User: Which surface of this integrase from Gammaproteobacteria does the antibody Fv cover?

Target: MSKELSLAAENGAEVSELPNGLSFNASTGQWRAQYKGQRITYSTARYGDMAKDLAHSALKRMLAGNFDPVADDLLLKYSWRMDDAATQLGLSLGQLRQWMLTGIVNGKEIRSPKRDVQGVDRISGHELMMAQERLRLE

Starting design: VH: QVQLVQSGAEVKKPGSSVKVSCKASGYIFINFAISWVRQAPGQGLEWIGGIIPINGGTNYNAKFQGRVTITVDKSTTTAYMELSSLRSEDTAVYFCARGIGLSRFGPFPVWGQGTTVTVSS VL: DIQMTQSPSSLSASVGDRVTITCKASQSVSNDLAWYQQKPGKAPKFLIYAADNRLSGVPDRFSGSGSGTDFTLTISSLQPEDFATYFCQQTYSSPTTFGQGTKLEIK

Structure prediction before any mutation:
């Protein structure tokens, strides 16, 4: 029921000022999502310019009643097998490997989760989640 | 809260089949793989297989290939495991478990309470 | 399939003891090793992922170490609630496999 509504809400947020529940703490360098007692932060030190987008995505899950902070924590900290990572991204393994090699996915130049150098077998959850968010935004 | 609730205990005769249900709640069902793991009395844990709910993709332990079918019903957020041609050595507690994201191989942070299946003549 | 062999298969210890349980893989599983605690009649409880990372809420007396083929779970000071069976699991390759378990009993 709500998945398409959540995508529409995300698109709407891109056009406006910061939505309620999304904030930045300059002293800590952290983006924060907060809603009805739920809270998560993403540091710019670790996630760079994607920290805001990750926090916004978490806020949208909070608003939809679908936020599981333990799952978010585990997903980010886990070292992903390439086949599982491809599944998480909605790609075949071959498509993921080509993206990591060429920087091109679905005909577009999008920064890959990691350069495919020296037979990469794993990507970090941080790299994976940032790549997933880049695909969603494009 | 995240929860997996399984159907009740079953007593079956050899040669029959069993279908165990696993009702998920408290999270976005299609974003996480569900796996089935069994434990014979006094024994260790054995992975049976898993399913990715968003696309129905399955992977089975070769030991069970041909006898097991894992399915989901997205509308009721329920996973099912059906094991056919039951033998006495299939007597076990059957668990459903939720993976990390769409990984069917674990690790498994969330488990159902278990369903005892007894196969006896 | 990758065989996971735990030792010892059972162990008696007292509250306050330091306990180590080992898990050996038949081939390298990199760091893709999890530990679980299971009490009788209950589902396994997930403790440690990626060999040495505690799940949130797991007491810091539990620690994991190792990589490749040799892994260790250590409980630094046993508490009464720690008497259970412990399992390792490799998540490196299909099929995922578990060790046969180590039963930790009160002395």
């Amino acid at each position: 029921m709500s998945k398409e509504l959540s995508l529409a809400a995300e698109n709407g947020a891109e056009v406006s000022e910061l939505p309620n529940g999304l904030s930045f703490n300059a002293s800590t360098g952290q983006w924060r999502a907060q809603y009805k007692g739920q809270r998560i932060t993403y540091s710019t030190a670790r996630y760079g310019d994607m920290a805001k987008d990750l926090a916004h995505s978490a806020l949208k899950r909070m608003l939809a009643g679908n936020f599981d902070p333990v799952a978010d924590d585990l997903l980010l900290k886990y070292s992903w097998r390439m086949d599982d990572a491809a599944t998480q991204l909605g790609l075949s393994l071959g498509q993921l490997r080509q993206w990591m090699l060429t920087g091109i996915v679905n005909g577009k130049e999008i920064r890959s989760p990691k350069r495919d150098v020296q037979g990469v077998d794993r990507i970090s959850g941080h790299e994976l989640m940032m790549a997933q968010e880049r695909l969603r935004l494009e | 809260q995240v929860q997996l609730v399984q159907s009740g205990a079953e007593v079956k005769k050899p040669g029959s089949s069993v279908k165990v249900s696993c009702k998920a709640s408290g999270y976005i069902f299609i974003n996480f793989a569900i796996s089935w793991v069994r434990q014979a009395p006094g024994q260790g844990l054995e992975w049976i297989g898993g399913i990715i709910p968003i696309n129905g993709g399955t992977n089975y332990n070769a030991k069970f290939q041909g006898r097991v079918t894992i399915t989901v019903d997205k509308s009721t957020t329920t996973a099912y495991m059906e094991l056919s041609s039951l033998r006495s050595e299939d007597t076990a507690v059957y668990f459903c478990a939720r993976g990390i994201g769409l990984s069917r191989f674990g690790p498994f942070p969330v488990w159902g309470q278990g369903t005892t299946v007894t196969v006896s003549s | 399939d990758i065989q996971m062999t735990q030792s010892p298969s059972s162990l008696s210890a007292s509250v306050g003891d330091r306990v180590t349980i080992t898990c050996k893989a038949s081939q390298s599983v990199s760091n893709d090793l999890a530990w679980y605690q299971q009490k009788p009649g209950k589902a396994p409880k997930f403790l440690i992922y990626a060999a040495d990372n505690r799940l949130s809420g797991v007491p810091d007396r539990f620690s994991g170490s190792g990589s490749g083929t040799d892994f260790t779970l250590t409980i630094s000071s046993l508490q009464p609630e720690d008497f259970a069976t412990y399992f390792c699991q490799q998540t490196y390759s299909s099929p995922t496999t578990f060790g046969q378990g180590t039963k930790l009993e009160i002395k």

Model: It covers a largely helical patch with adjoining loops and strands. Ala71, Leu74, Tyr78 and Trp80 offer hydrophobic surface, while Asp68, Arg81, Asp84 and Arg122 supply charges. Target residues have no prefix, while H: and L: mark the binder's heavy and light chains, each numbered sequentially. All structures here are computed models, and the binding outcomes are predicted from them, not measured.

User: How would you classify the effect of H:Phe32Ile on binding: increased, decreased or unchanged?

Model: Decreased, in the prediction. H:Phe32 in CDR-H1 rests against Ala71, whereas isoleucine makes no lasting contact, probably because it lacks the ring's reach. The start remains the working design.

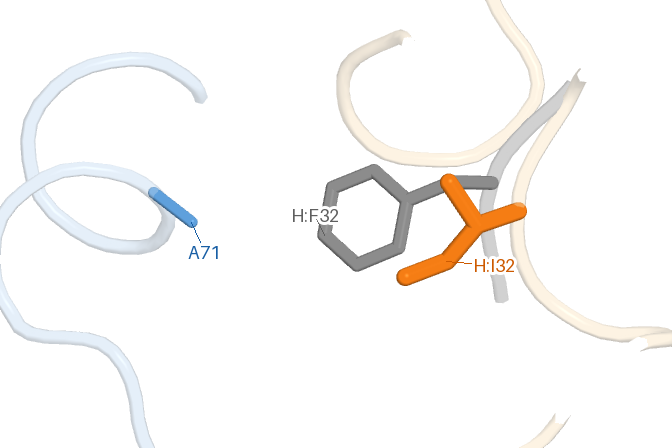
H:Phe32Ile near Ala71, with the old side chain gray, the new one orange and the target's residues blue. Throughout, dashed lines are the polar contacts of just the one model drawn; a bond that most other predictions lack is treated as absent in the text.

User: Is the H:Ser103Lys variant a stronger binder than the working design?

Model: No, it is predicted to be equivalent. This CDR-H3 position trades a hydrogen bond to Asp84 for packing and a salt bridge with the same residue. Serine stays.

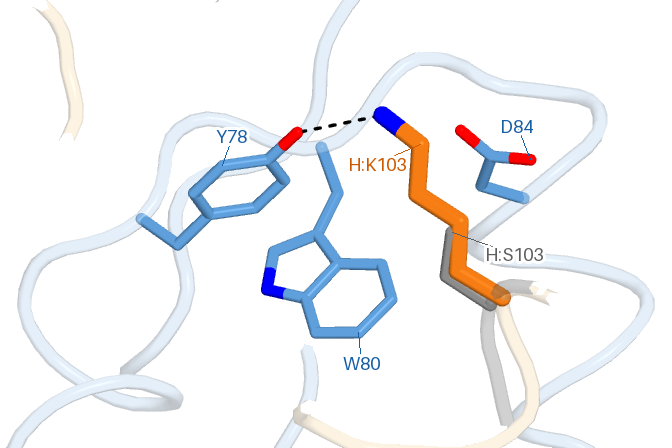
H:Ser103Lys beside Tyr78, Trp80 and Asp84.

User: Does the variant with H:Arg98Tyr and H:Gly106Phe bind less well?

Model: Yes, far less well by prediction. In CDR-H3, H:Arg98 forms a salt bridge with Asp68 and H:Gly106 grazes Tyr78. The variant cannot be placed reliably on the target, so lost charge and added bulk are only possible causes.

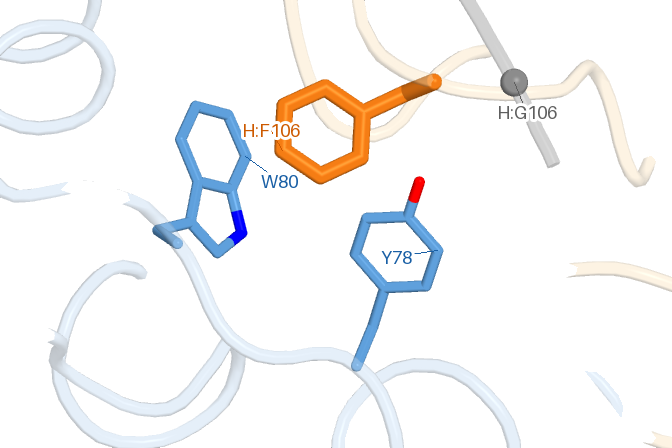
H:Gly106Phe beside Tyr78 and Trp80.

User: Can you tell me whether H:Arg98Val with H:Pro107Trp improves or worsens binding?

Model: It greatly worsens predicted binding, and no dependable complex emerges. Valine cannot pair with Asp68, and tryptophan replaces a compact CDR-H3 proline lying against Tyr78. This step and the previous one both remove the arginine, but neither isolates it.

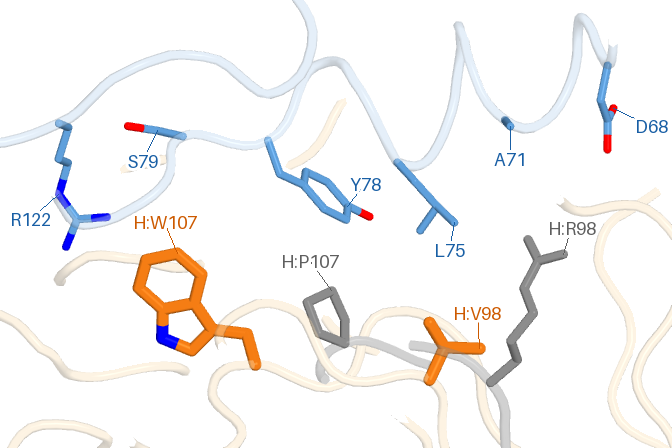
H:Arg98Val and H:Pro107Trp with nearby target residues, including Asp68 and Tyr78.

User: How would you classify the effect of H:Leu102Thr with H:Ser103Asn?

Model: Predicted binding is sharply decreased. H:Leu102 in CDR-H3 sits against Thr87 and Gln88, with a backbone hydrogen bond to the latter, while H:Ser103 bonds to Asp84. The mutations may unsettle this stretch, but the variant's position is too uncertain to tell.

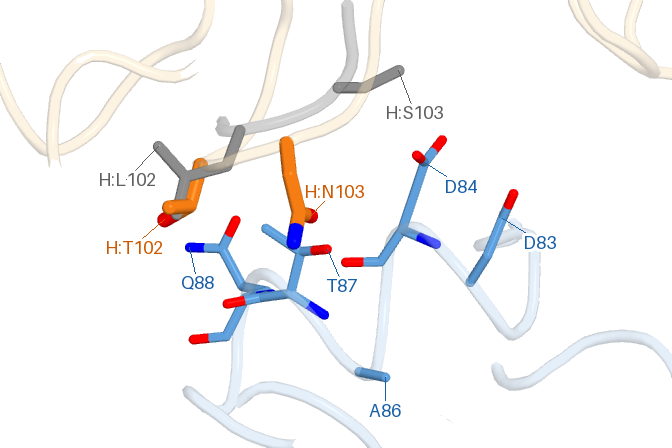
H:Leu102Thr and H:Ser103Asn laid onto the earlier design's pose, near Asp84, Thr87 and Gln88.

User: Do H:Ile28Ala and H:Ile100Val together make a stronger binder?

Model: Yes, stronger as modelled, and both enter the working design. In CDR-H1, H:Ile28 lies against Arg61 and Asn66, while alanine only brushes Asn66. In CDR-H3, H:Val100 keeps isoleucine's contacts with Tyr78 and Trp80 and adds Leu74. Valine may fit this hydrophobic patch more easily, though either mutation could be responsible.

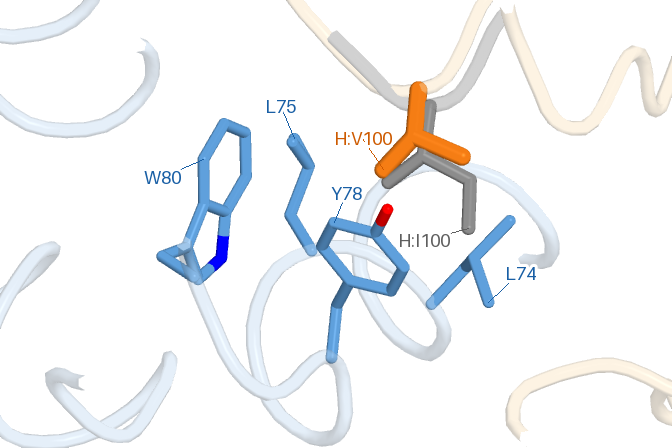
H:Ile100Val among Leu74, Leu75, Tyr78 and Trp80.

User: Does the H:Phe32Met variant bind less well than this working design?

Model: Yes, it is expected to bind far less well. The ring now meets both Ala71 and Leu75, whereas methionine hardly reaches Ala71. Other contacts shift too, with H:Val2 leaving Asp68 and L:Leu55 leaving Leu74. Taken with the isoleucine result, this suggests that the ring's shape matters beyond its hydrophobicity.

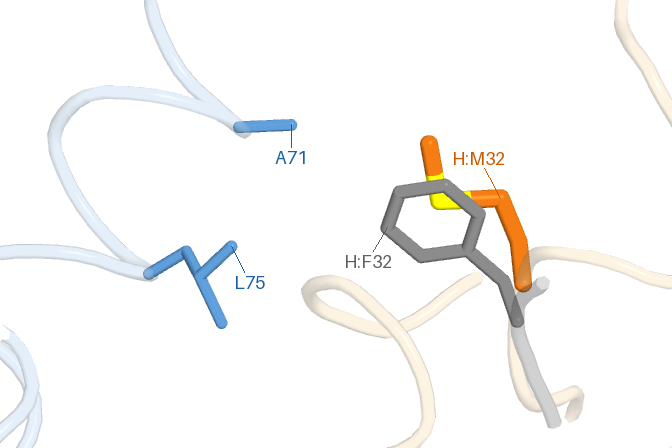
H:Phe32Met beside Ala71 and Leu75.

User: Does H:Tyr27Phe with H:Ser103Tyr improve or worsen binding?

Model: It worsens predicted binding severely. H:Tyr27 in CDR-H1 only skims Gly65 and Asn66, and H:Ser103 sits against Asp84. A large ring might crowd Asp84, but without a trustworthy model of the complex or separate mutations, the cause stays open.

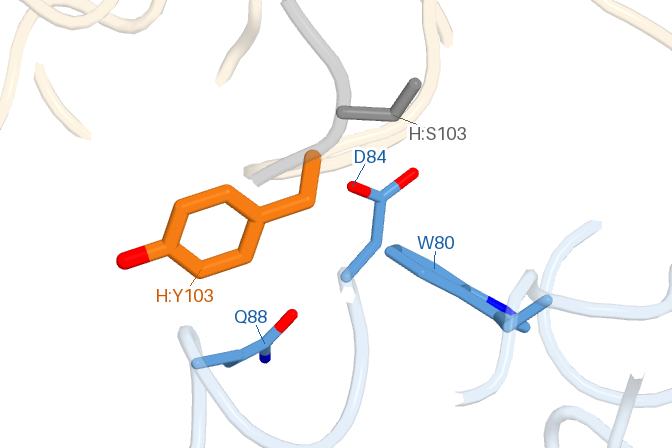
H:Ser103Tyr near Trp80, Asp84 and Gln88.

User: Is binding increased, decreased or unchanged by L:Tyr49Phe?

Model: Essentially unchanged, as computed. This framework tyrosine leans on Leu74, and phenylalanine meets both Leu74 and Lys77. The hydroxyl seems dispensable, though the working design keeps tyrosine.

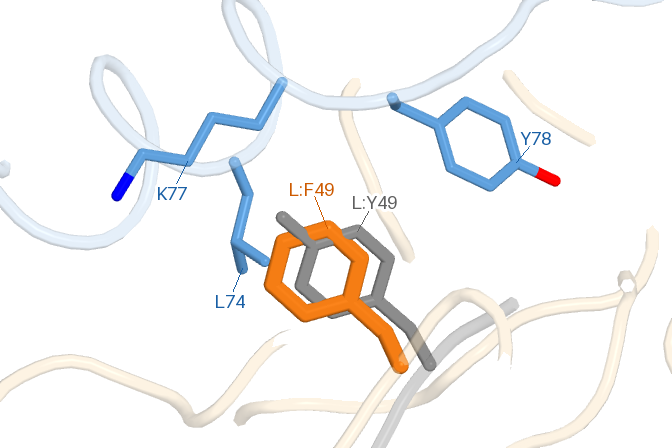
L:Tyr49Phe beside Leu74, Lys77 and Tyr78.

User: Is the variant with H:Phe105Ile and L:Tyr49Gln stronger?

Model: No, it is predicted to be much weaker, with no reliable bound arrangement. H:Phe105 in CDR-H3 has only marginal contact with Arg81, while L:Tyr49 covers Leu74. Polar glutamine may suit that leucine poorly, but its effect cannot be separated from isoleucine's.

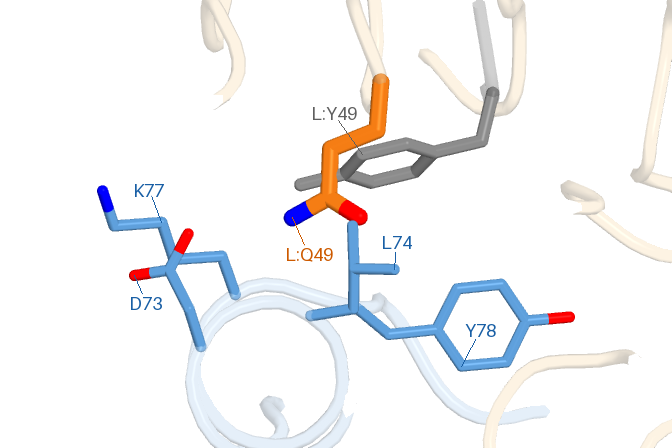
L:Tyr49Gln near Asp73, Leu74, Lys77 and Tyr78.

User: On the current working design, does H:Ser103Lys bind less well?

Model: No, it binds better in the prediction and is kept. Serine merely touches Asp84, while lysine forms a salt bridge with it and lies along Tyr78 and Trp80. L:Tyr92 also gains packing against Arg81. The same mutation is neutral on the starting design, so H:Ile28Ala, H:Ile100Val or both may help lysine settle against the aromatic rings.

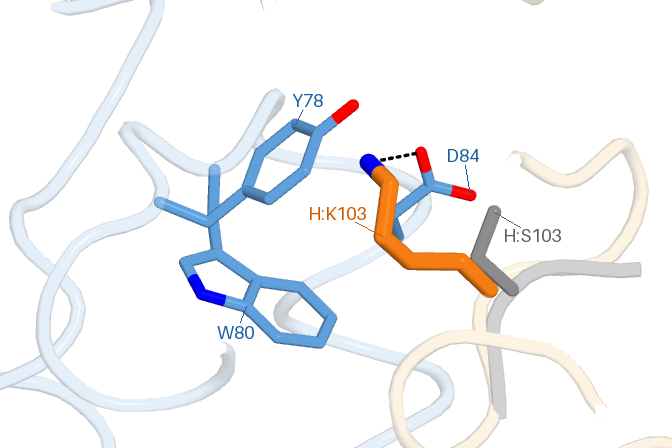
H:Ser103Lys with Tyr78, Trp80 and Asp84.

User: Can you tell me whether H:Arg98Lys improves or worsens binding?

Model: It worsens predicted binding. Both side chains form the Asp68 salt bridge, so the contacts do not explain the loss. Arginine's flat, branched tip may offer better hydrogen-bond geometry.

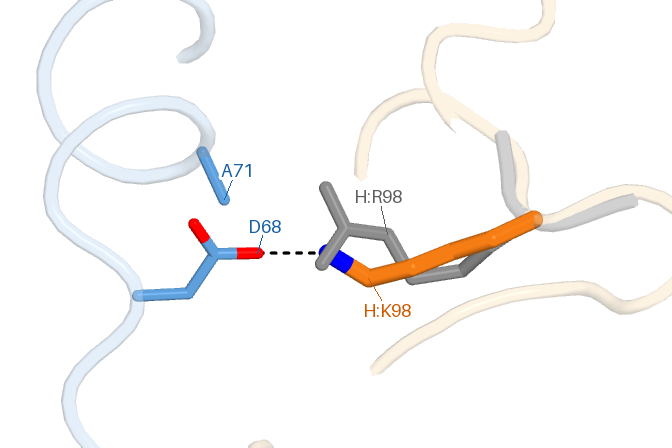
H:Arg98Lys beside Asp68 and Ala71.

User: How would you classify the effect of H:Ile52Asn with H:Val100Met?

Model: Computed binding is about unchanged, and neither is kept. In CDR-H2, either residue at H:52 only grazes Thr87. Methionine adds Leu75 and Tyr78 to valine's current partners, Leu74 and Trp80, but H:Lys103 loses Tyr78 and Trp80. The gains and losses may cancel.

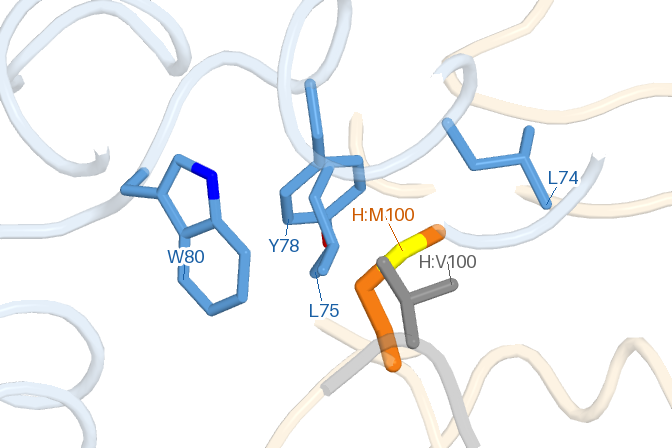
H:Val100Met among Leu74, Leu75, Tyr78 and Trp80.

User: Is the H:Gly26Glu variant a stronger binder?

Model: No, weaker as modelled. This CDR-H1 glycine lightly touches the loop from Gly65 to Asp68, while glutamate holds no contact. H:Tyr27 gains Arg61 and Asn66, but H:Val2 loses Asp68 and H:Ala28 loses Asn66. Adding a side chain may shift the binder's loop.

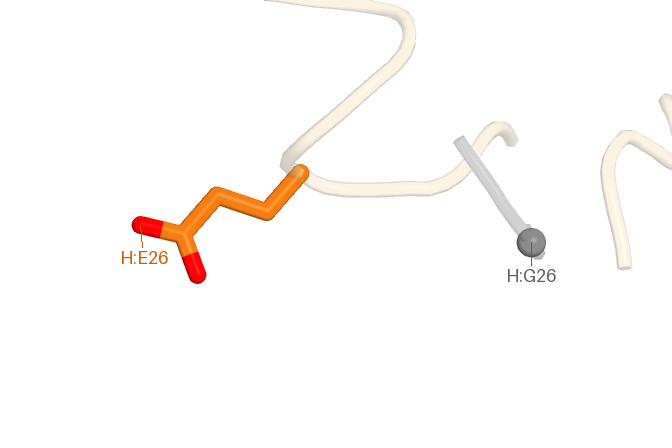
H:Gly26Glu, with the old binder laid onto the new pose and no target residue close enough to draw.

User: Does the variant with H:Phe105Arg and L:Asp52Ser bind less well?

Model: No, it is predicted to bind better, and both mutations carry forward. H:Phe105 has no stable contact here, whereas arginine forms a salt bridge with Asp84, despite the nearby positive charge of Arg81. Neither residue at L:52 in CDR-L2 steadily engages the target. The new bridge is a plausible cause, but this step does not isolate it.

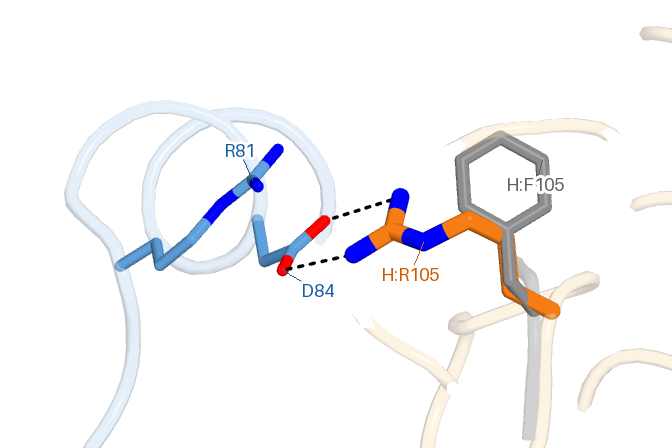
H:Phe105Arg beside Arg81 and Asp84.

User: Does H:Gly26Leu with L:Asp32Glu improve or worsen binding?

Model: It worsens modelled binding. Like glutamate at H:26, leucine finds no steady partner, and H:Val2 again leaves Asp68. In CDR-L1, L:Glu32 keeps aspartate's salt bridge to Arg122 and adds a hydrogen bond to Tyr78, but approaches negatively charged Asp84. L:Ser30 also loses its hydrogen bond to Arg122. Either mutation could carry the cost.

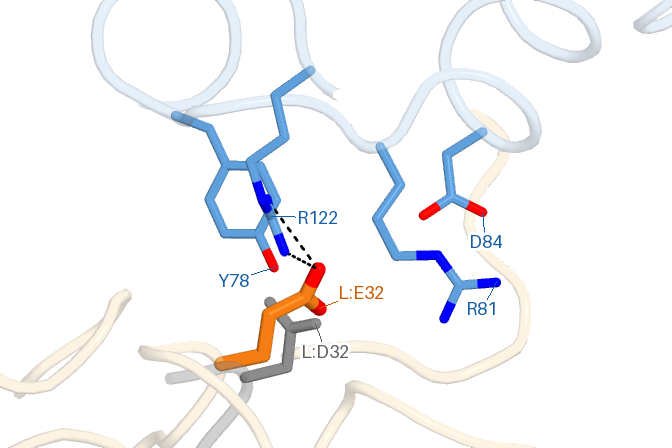
L:Asp32Glu among Tyr78, Arg81, Asp84 and Arg122.

User: Is binding increased, decreased or unchanged by H:Leu102Ile with L:Tyr92Phe?

Model: Decreased, by prediction. Isoleucine preserves leucine's contacts with Thr87 and Gln88. In CDR-L3, phenylalanine keeps the backbone hydrogen bond to Arg81 but loses tyrosine's packing against it. That loss or isoleucine's different branching could be responsible.

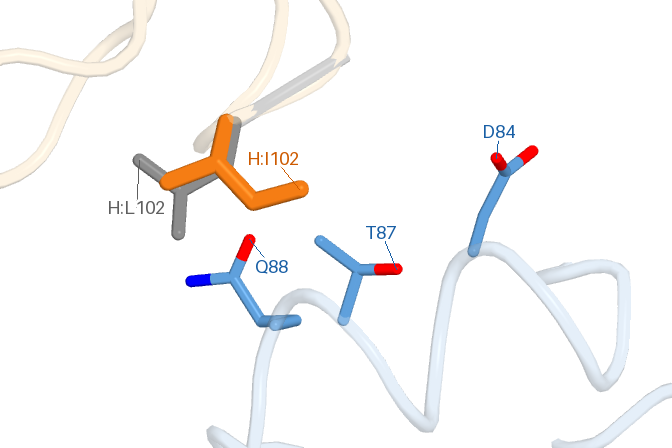
H:Leu102Ile near Asp84, Thr87 and Gln88.

User: Which design is best overall, and what does this target want from a binder?

Model: The best combines H:Ile28Ala, H:Ile100Val, H:Ser103Lys, H:Phe105Arg and L:Asp52Ser, and is predicted to bind far better than the start.

Final design: VH: QVQLVQSGAEVKKPGSSVKVSCKASGYAFINFAISWVRQAPGQGLEWIGGIIPINGGTNYNAKFQGRVTITVDKSTTTAYMELSSLRSEDTAVYFCARGVGLKRRGPFPVWGQGTTVTVSS VL: DIQMTQSPSSLSASVGDRVTITCKASQSVSNDLAWYQQKPGKAPKFLIYAASNRLSGVPDRFSGSGSGTDFTLTISSLQPEDFATYFCQQTYSSPTTFGQGTKLEIK

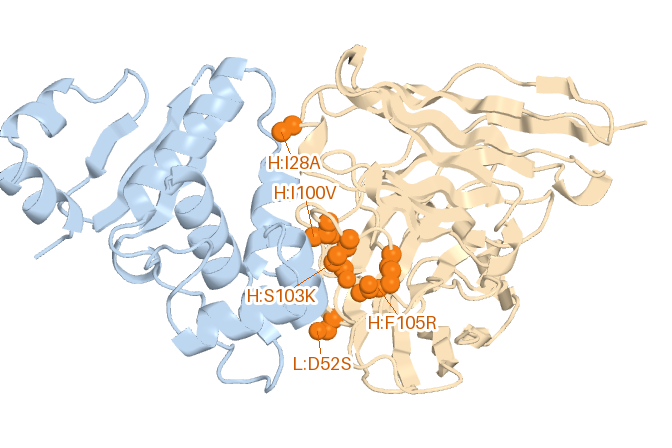
The whole final complex, with the target pale blue, the binder pale orange and side chains that differ from the start as orange spheres.

The predictions favor hydrophobic packing bordered by matched charges. For packing, they favor phenylalanine at H:32 against Ala71, a nonpolar residue such as valine at H:100 against Leu74 and Trp80, and an aromatic ring at L:49 over Leu74. The best design also retains H:Leu102 against Thr87 and Gln88, H:Pro107 against Tyr78 and L:Tyr92 against Arg81.

For charge, they favor arginine at H:98 facing Asp68, aspartate at L:32 facing Arg122, and positive side chains at H:103 and H:105 facing Asp84. The benefit of H:Lys103 depends on the surrounding sequence, and that of H:Arg105 appears only in a pair with L:Ser52.

They argue against replacing the H:32 ring with isoleucine or methionine, exchanging H:Arg98 even for lysine, or giving H:Gly26 a side chain. Bulky aromatics at H:103, H:106 and H:107 also look risky, although that evidence comes only from paired mutations.